User: An aspartate sits on a helix of Prp, the ribosomal processing cysteine protease of Tissierellia bacterium, beside a strand. How does this nanobody meet that site?
Target: MIKVVFEQEDDYILAFSSKGHAGLAAEGEDIVCAAVSALLFSVVNTLDHYRAMIDLRMSDKGYLRCEIKEGHRDKEIQAILQVAKVGIDSIVQEYSQYISVVVIDRRIMSC
Starting nanobody: QVQLVESGGGLVQAGGSLRLSCAASGRIDDDYTMGWFRQAPGKEREFVAAIRLRGNYLYYADSVKGRFTISRDNAKNTVYLQMNSLKPEDTAVYYCAAIRTKSPGPFRPDEYDYWGQGTQVTVSS

Structure prediction before any mutation:
């Protein structure tokens, strides 16, 4: 199962991460993995094109974490991040047995 | 032309640490990704870590994530691999490599154009 996490403050997205099982996939999981990868890579590449200040970490087994270091509340940056959120939500609607999404609000969770 | 020279390999006990260096010479700029691969006897060369010089984007093999750290010296074309919590399975020849940055990620050895000669890392039990 693929797990996608969005982190936000005051309803502004500031980070997202994805992880899942590498290698052999159950029927249908390969399609979901490809869809998630294409979507999230496009979002990362668009953030990079706009020169967003990001911290990017990736692995060879499907881990990805992208965090906006500065200016995540900018209109353009949020629009790009919303492509990721809306796209993941759409995939979950079709393939909920292969993917889950969680939204974490850092401001509420912090002590 | 880009030339890569590794240093810092050696013998270390399990649980120990080593720091590898890769000095790049020639015409290398922020449009490059530099990385480390390793090859144990009888095995294929495998990805370890890479850094995209523009933005310092970090890429790690899952097998070394949390134990190895890749970094660079911004003033020099030098990339470092800090290897902590070493295990006998980390024993290999470690190669520095460089490629003009491409999408997708820099995980495959056949994507890299420039290679160093390698440095031996041996981790004893």
């Amino acid at each position: 199962m693929i797990k996608v996490v969005f982190e936000q403050e005051d309803d502004y997205i500031l980070a997202f991460s994805s992880k899942g099982h590498a290698g052999l996939a159950a029927e249908g999981e390969d399609i979901v993995c490809a869809a998630v990868s294409a979507l999230l890579f496009s979002v990362v590449n668009t953030l990079d094109h706009y020169r967003a200040m990001i911290d990017l970490r990736m692995s060879d087994k499907g881990y990805l974490r992208c965090e906006i270091k500065e200016g995540h509340r900018d209109k353009e940056i949020q629009a790009i991040l919303q492509v990721a959120k809306v796209g993941i939500d759409s995939i979950v609607q079709e393939y909920s047995q292969y993917i889950s999404v969680v939204v974490i609000d850092r401001r509420i969770m912090s002590c | 032309q880009v030339q890569l020279v590794e240093s810092g390999g050696g013998l270390v006990q399990a649980g120990g640490s080593l720091r590898l260096s890769c000095a790049a010479s020639g015409r290398i700029d922020d449009d490059y990704t530099m990385g480390w691969f390793r090859q144990a006897p009888g095995k294929e060369r495998e990805f370890v870590a890479a850094i995209r010089l523009r933005g310092n984007y970090l890429y790690y093999a899952d097998s070394v994530k949390g134990r190895f750290t890749i970094s660079r010296d911004n003033a020099k074309n030098t990339v470092y691999l800090q290897m902590n919590s070493l295990k006998p399975e980390d024993t290999a020849v470690y190669y520095c490599a460089a490629i003009r940055t491409k999408s997708p990620g820099p995980f495959r050895p056949d994507e890299y154009d420039y290679w160093g000669q390698g440095t031996q890392v041996t981790v004893s039990s």

Model: Every structure and outcome here is computed, not measured. Numbering runs sequentially along each chain, without an antibody scheme.

The aspartate, target D48, forms salt bridges with binder R52 and R54 and a hydrogen bond with binder Y57, all in CDR2. Binder L58 and framework Y60 pair backbone to backbone with the target's strand and the loop after it, at L56, M58 and D60. F107, in the binder's CDR3, rests against target S59 and D60.

User: Taking that as the baseline, would a candidate with R54Q bind better?

Model: Probably not; it is predicted to fall far short. The arginine pairs with target D48, though it lies near the like charge of target R51. Neutral glutamine gives up the salt bridge and presumably offers too little in return. No reliable complex emerges.

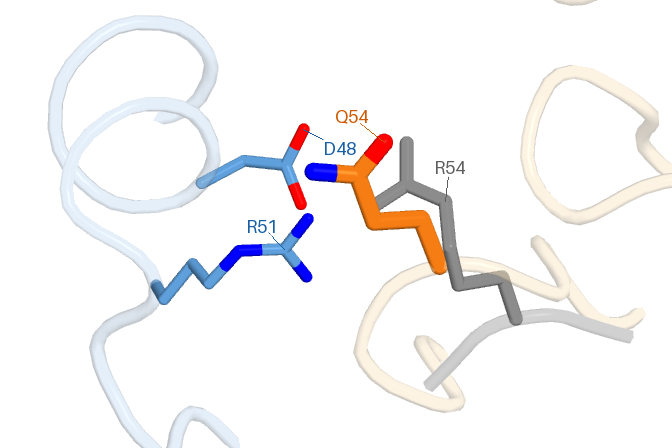
R54Q near target D48 and R51, with the old side chain gray, the new one orange and target residues blue. Each close-up shows one of several predicted models, with close polar atoms joined by dashes; only those that persist from model to model count as bonds in the text.

User: How do R54I, Y59L and F107Y together affect recognition?

Model: Predicted recognition suffers badly. The candidate loses a charge facing target D48, removes the ring lying on target M58 and adds a hydroxyl to F107. Its placement is uncertain, and no single replacement can be blamed.

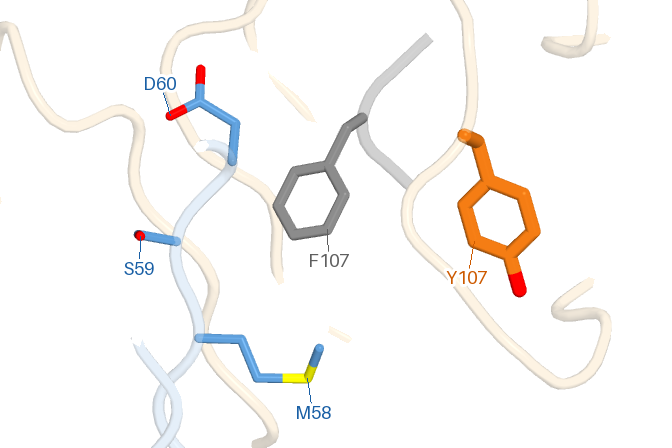
F107Y overlaid on the baseline complex, beside target M58, S59 and D60.

User: Do R52S, L58T and F107L leave affinity intact?

Model: No, modelled affinity drops sharply, with no convincing docking. Serine cannot reproduce the salt bridge to target D48, threonine brings polarity against target R57, and leucine lacks the ring that meets target S59 and D60. Any could contribute.

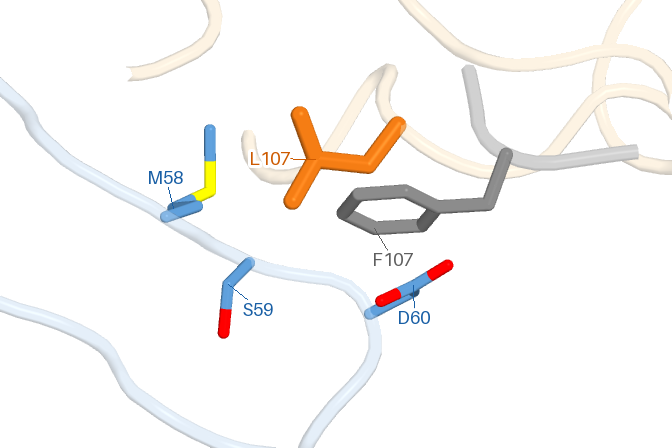
F107L beside target M58, S59 and D60.

User: Does combining L58A, Y59E and F107W help or hurt?

Model: It hurts greatly in the prediction, leaving the binding mode unresolved. Alanine and glutamate strip away nonpolar surface that covers target R57 and M58, while tryptophan may be too bulky near target S59.

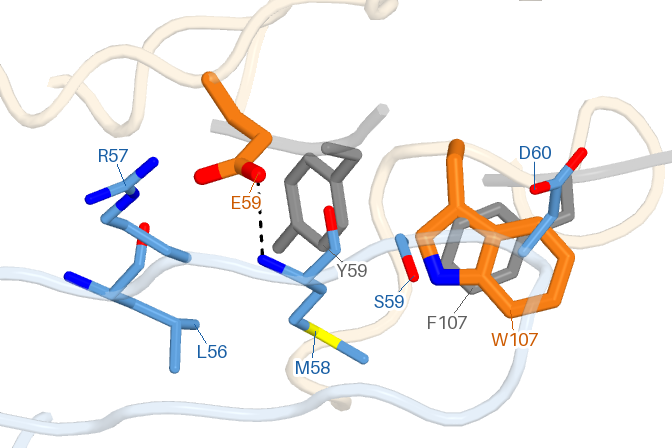
F107W and Y59E along target L56 to D60.

User: If built, would Y57F, L58F and F107N beat the baseline?

Model: Probably not; the candidate is expected to be far weaker and finds no clear placement. Y57F deletes the hydroxyl that bonds to target D48, L58F puts a ring against target R57, and F107N swaps a hydrophobic contact for a small amide.

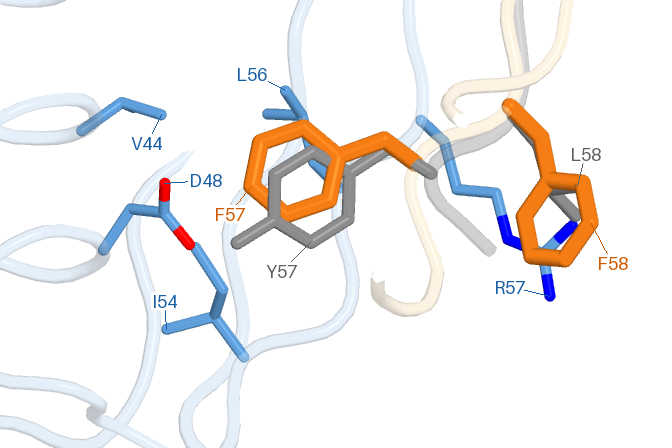
Y57F and L58F near target D48, I54, L56 and R57.

User: What happens to recognition with R54Y, L58S and Y59R?

Model: It is predicted to suffer severely. Besides trading a salt bridge to target D48 for a ring, the candidate turns polar where it covers target R57 and M58. Without a dependable complex, these effects cannot be separated.

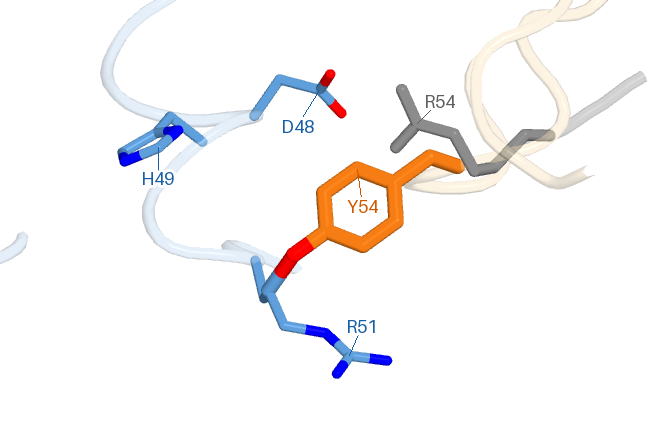
R54Y near target D48, H49 and R51.

User: Is affinity preserved with R52Y, R54L and Y57F?

Model: No, computed affinity falls steeply. Both salt bridges and the tyrosine's hydrogen bond to target D48 become impossible, which plausibly explains why the nanobody has no settled position.

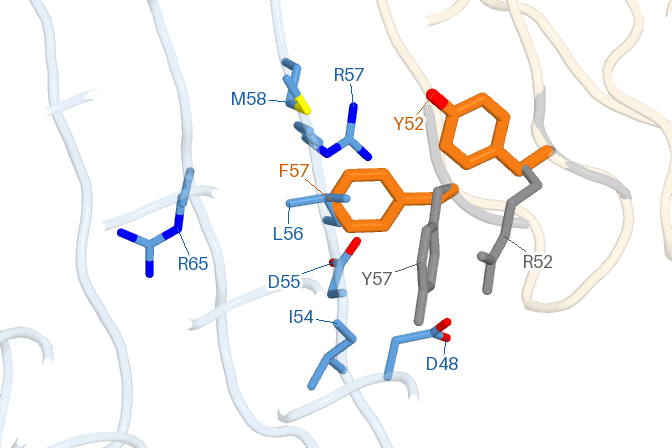
Y57F and R52Y overlaid on the baseline complex, near target D48 and I54 to M58.

User: Does L58I alone help or hurt?

Model: It helps, by prediction, and becomes the baseline. Like leucine, isoleucine pairs its backbone with target L56 and M58 and leans on target R57. Nearby, binder N56 gains a hydrogen bond and packing with target D55, plus a backbone bond to target L56, while binder K65 leaves target Y63. Isoleucine branches close to the backbone and favors extended strands, so it may steady this pairing.

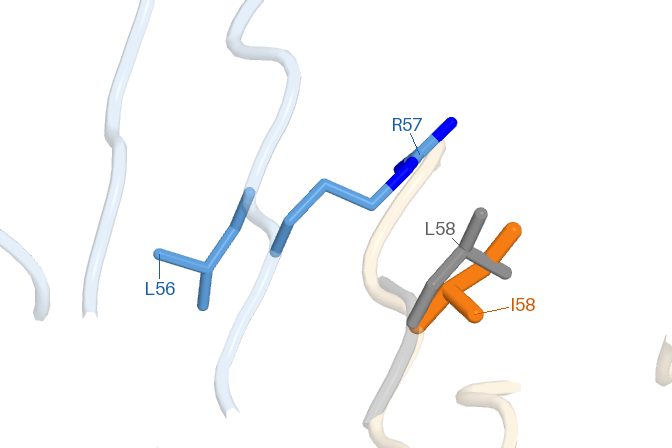
L58I beside target L56 and R57.

User: Would D30S, D31S and I58E improve on that?

Model: Probably not; predicted binding is far poorer, with no trustworthy arrangement. Neither CDR1 aspartate has a steady target contact, so suspicion falls on I58E. Glutamate might seem to suit target R57, but it sacrifices the branched hydrophobic side chain.

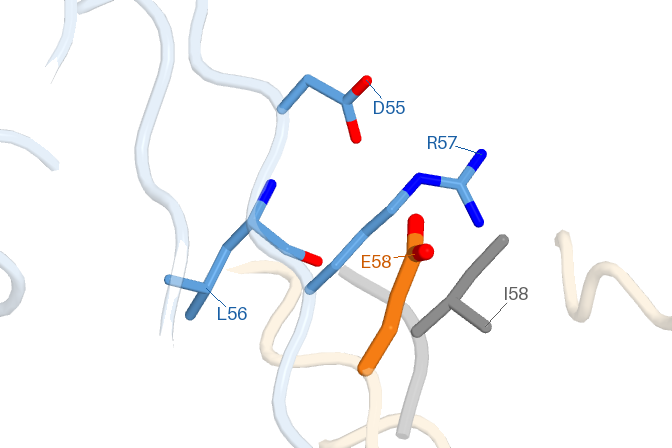
I58E beside target D55, L56 and R57.

User: What does D113Y do to recognition?

Model: Predicted recognition looks essentially the same. Neither aspartate nor tyrosine at this CDR3 position makes lasting contact with the target. The baseline keeps D113.

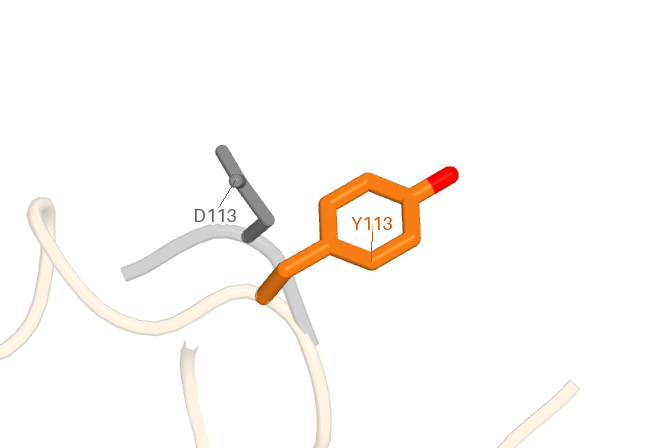
D113Y, with no target residue close enough to draw.

User: Does affinity hold with Y57I, Y59L and F107K?

Model: No, predicted affinity drops a long way, and the nanobody shifts. Binder I57 still touches target D48, I54 and L56 but cannot make the hydrogen bond. Binder L59 keeps target L56 and loses M58, while binder K107 abandons target M58, S59 and D60. Binder N56 also loses its bonds to the strand. New contacts with target D48, R51 and M53 apparently cannot compensate.

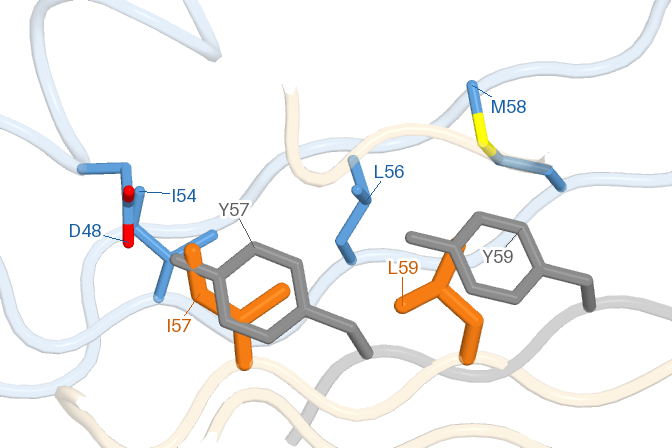
Y57I and Y59L near target D48, I54, L56 and M58.

User: Do R54Y, T101Y and S103A help or hurt?

Model: They help in the model, and all join the baseline. Binder Y54 gives up the salt bridge with target D48 and lies against target R51, whose flat charged group suits an aromatic ring. In CDR3, where neither old residue has a steady contact, Y101 now covers target D48 and A103 grazes target N45. This added packing may outweigh both the lost bridge and binder R52's new proximity to target R51.

Credit belongs to the group. R54Y also appears in the much weaker candidate with L58S and Y59R, so its companions seem to matter.

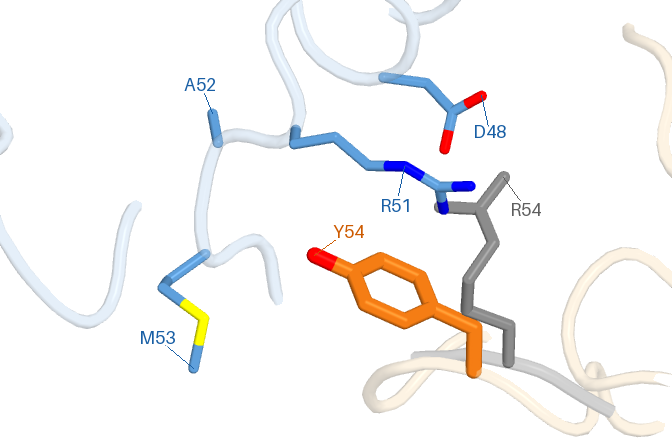
R54Y near target D48, R51, A52 and M53.

User: Would a candidate with Y59N, Y101F and F107Y outperform this baseline?

Model: Probably not; it is computed to trail far behind, without a credible complex. Asparagine removes the ring covering target L56 and M58. The other replacements only subtract a hydroxyl near target D48 and add one near target S59, but neither can be assumed harmless.

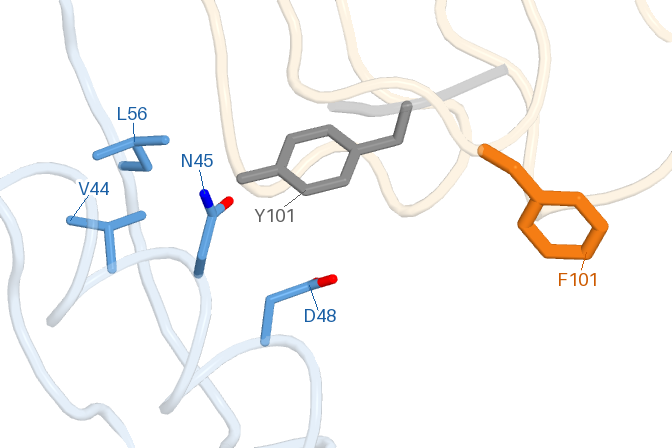
Y101F overlaid on the baseline complex, near target V44, N45, D48 and L56.

User: How does recognition respond to D31H, Y57P and P104E?

Model: It suffers heavily in the prediction, and docking is uncertain. Binder D31 forms a salt bridge with target R51 in the current baseline, which histidine cannot replace. Y57P removes the ring and hydroxyl at target D48 and may distort the strand pairing. P104E puts a charge against hydrophobic target F41.

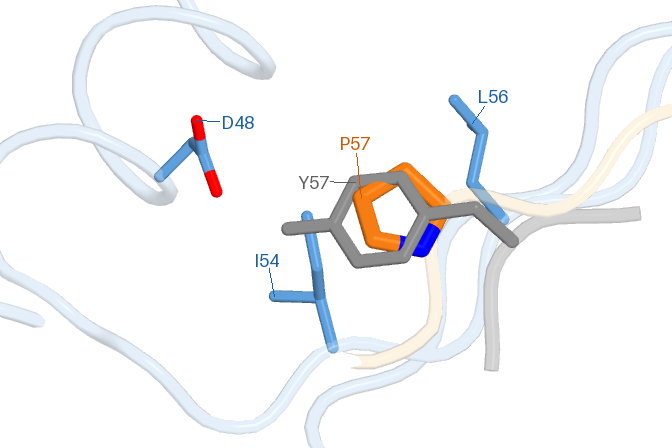
Y57P near target D48, I54 and L56.

User: Do N56S, Y57E and F107W keep affinity intact?

Model: No, expected affinity plunges, and no firm binding mode appears. Serine may be too short for asparagine's hydrogen bonds to target D55 and R57. Glutamate probably repels target D48, and tryptophan may crowd target M58 to D60.

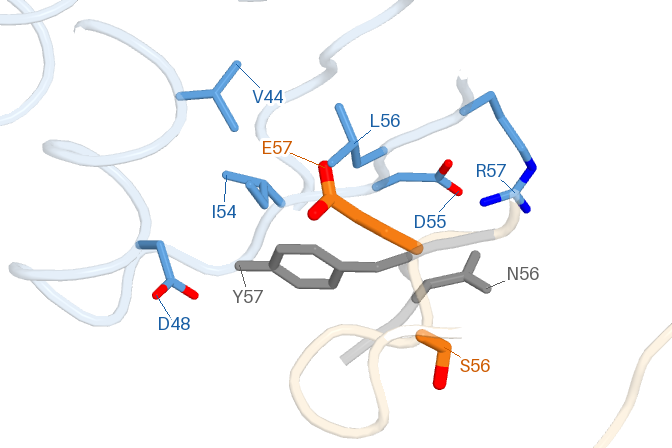
N56S and Y57E overlaid on the baseline complex, near target D48 and I54 to R57.

User: Do D31N, I58D and Y59R help or hurt?

Model: They hurt considerably, by prediction. D31N neutralizes the partner of target R51, and the others put charges where hydrophobic side chains cover target L56, R57 and M58. The complex is too uncertain to show what they touch.

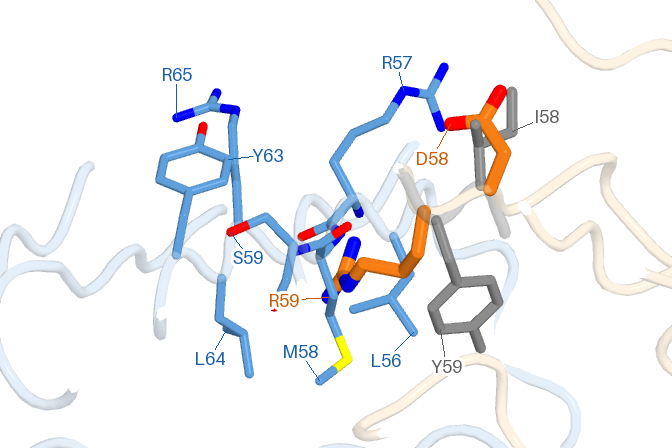
I58D and Y59R overlaid on the baseline complex, near target L56 to S59 and Y63.

User: Would D31E, T33V and P104G bind better than the baseline?

Model: Most likely, yes; predicted binding improves, and all are kept. Binder E31 preserves the salt bridge to target R51 with a longer reach. Binder position 33 stays off the target, and G104 only brushes target F41 and M58, whereas proline sits against F41. These contacts do not clearly explain the gain.

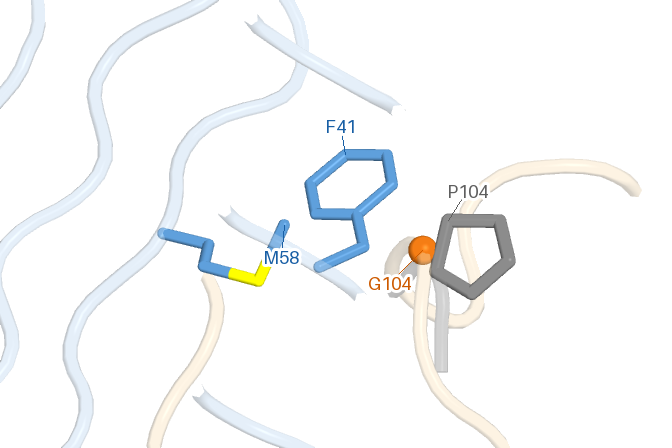
P104G near target F41 and M58.

User: Which design is best overall?

Model: That candidate, carrying D31E, T33V, R54Y, L58I, T101Y, S103A and P104G. It is predicted to bind far better than the start, with a confidently modelled interface.
Final nanobody: QVQLVESGGGLVQAGGSLRLSCAASGRIDDEYVMGWFRQAPGKEREFVAAIRLYGNYIYYADSVKGRFTISRDNAKNTVYLQMNSLKPEDTAVYYCAAIRYKAGGPFRPDEYDYWGQGTQVTVSS

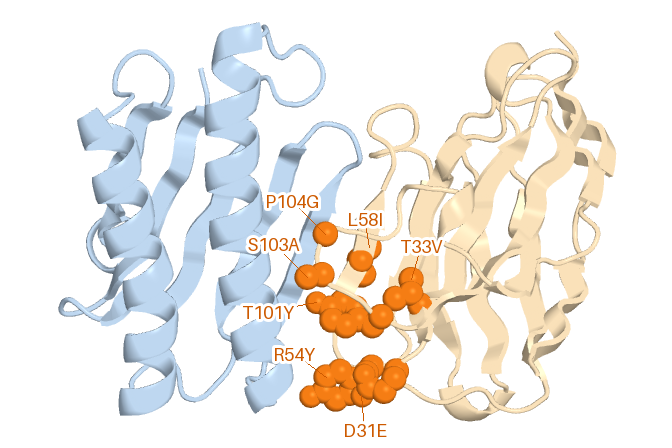
The final complex, with the target pale blue, the binder pale orange and changed side chains as orange spheres.

User: What does this target want from a binder?

Model: The predictions favor backbone pairing along target L56 to D60, supplied by binder N56, I58 and Y60. Isoleucine at binder position 58 is the only gain traced to a single replacement. Alongside, aromatic binder Y59 and F107 cover target M58 and its neighbors.

Around target D48, they favor a positive charge from binder R52, a hydroxyl from binder Y57 and a ring from binder Y101. Target R51 suits an acid at binder position 31 and a tyrosine at 54.

They disfavor stripping D48 of its polar partners, putting small or charged side chains at binder positions 58 and 59, and replacing binder Y57 or F107. Those warnings come from grouped replacements, so each position's share remains uncertain.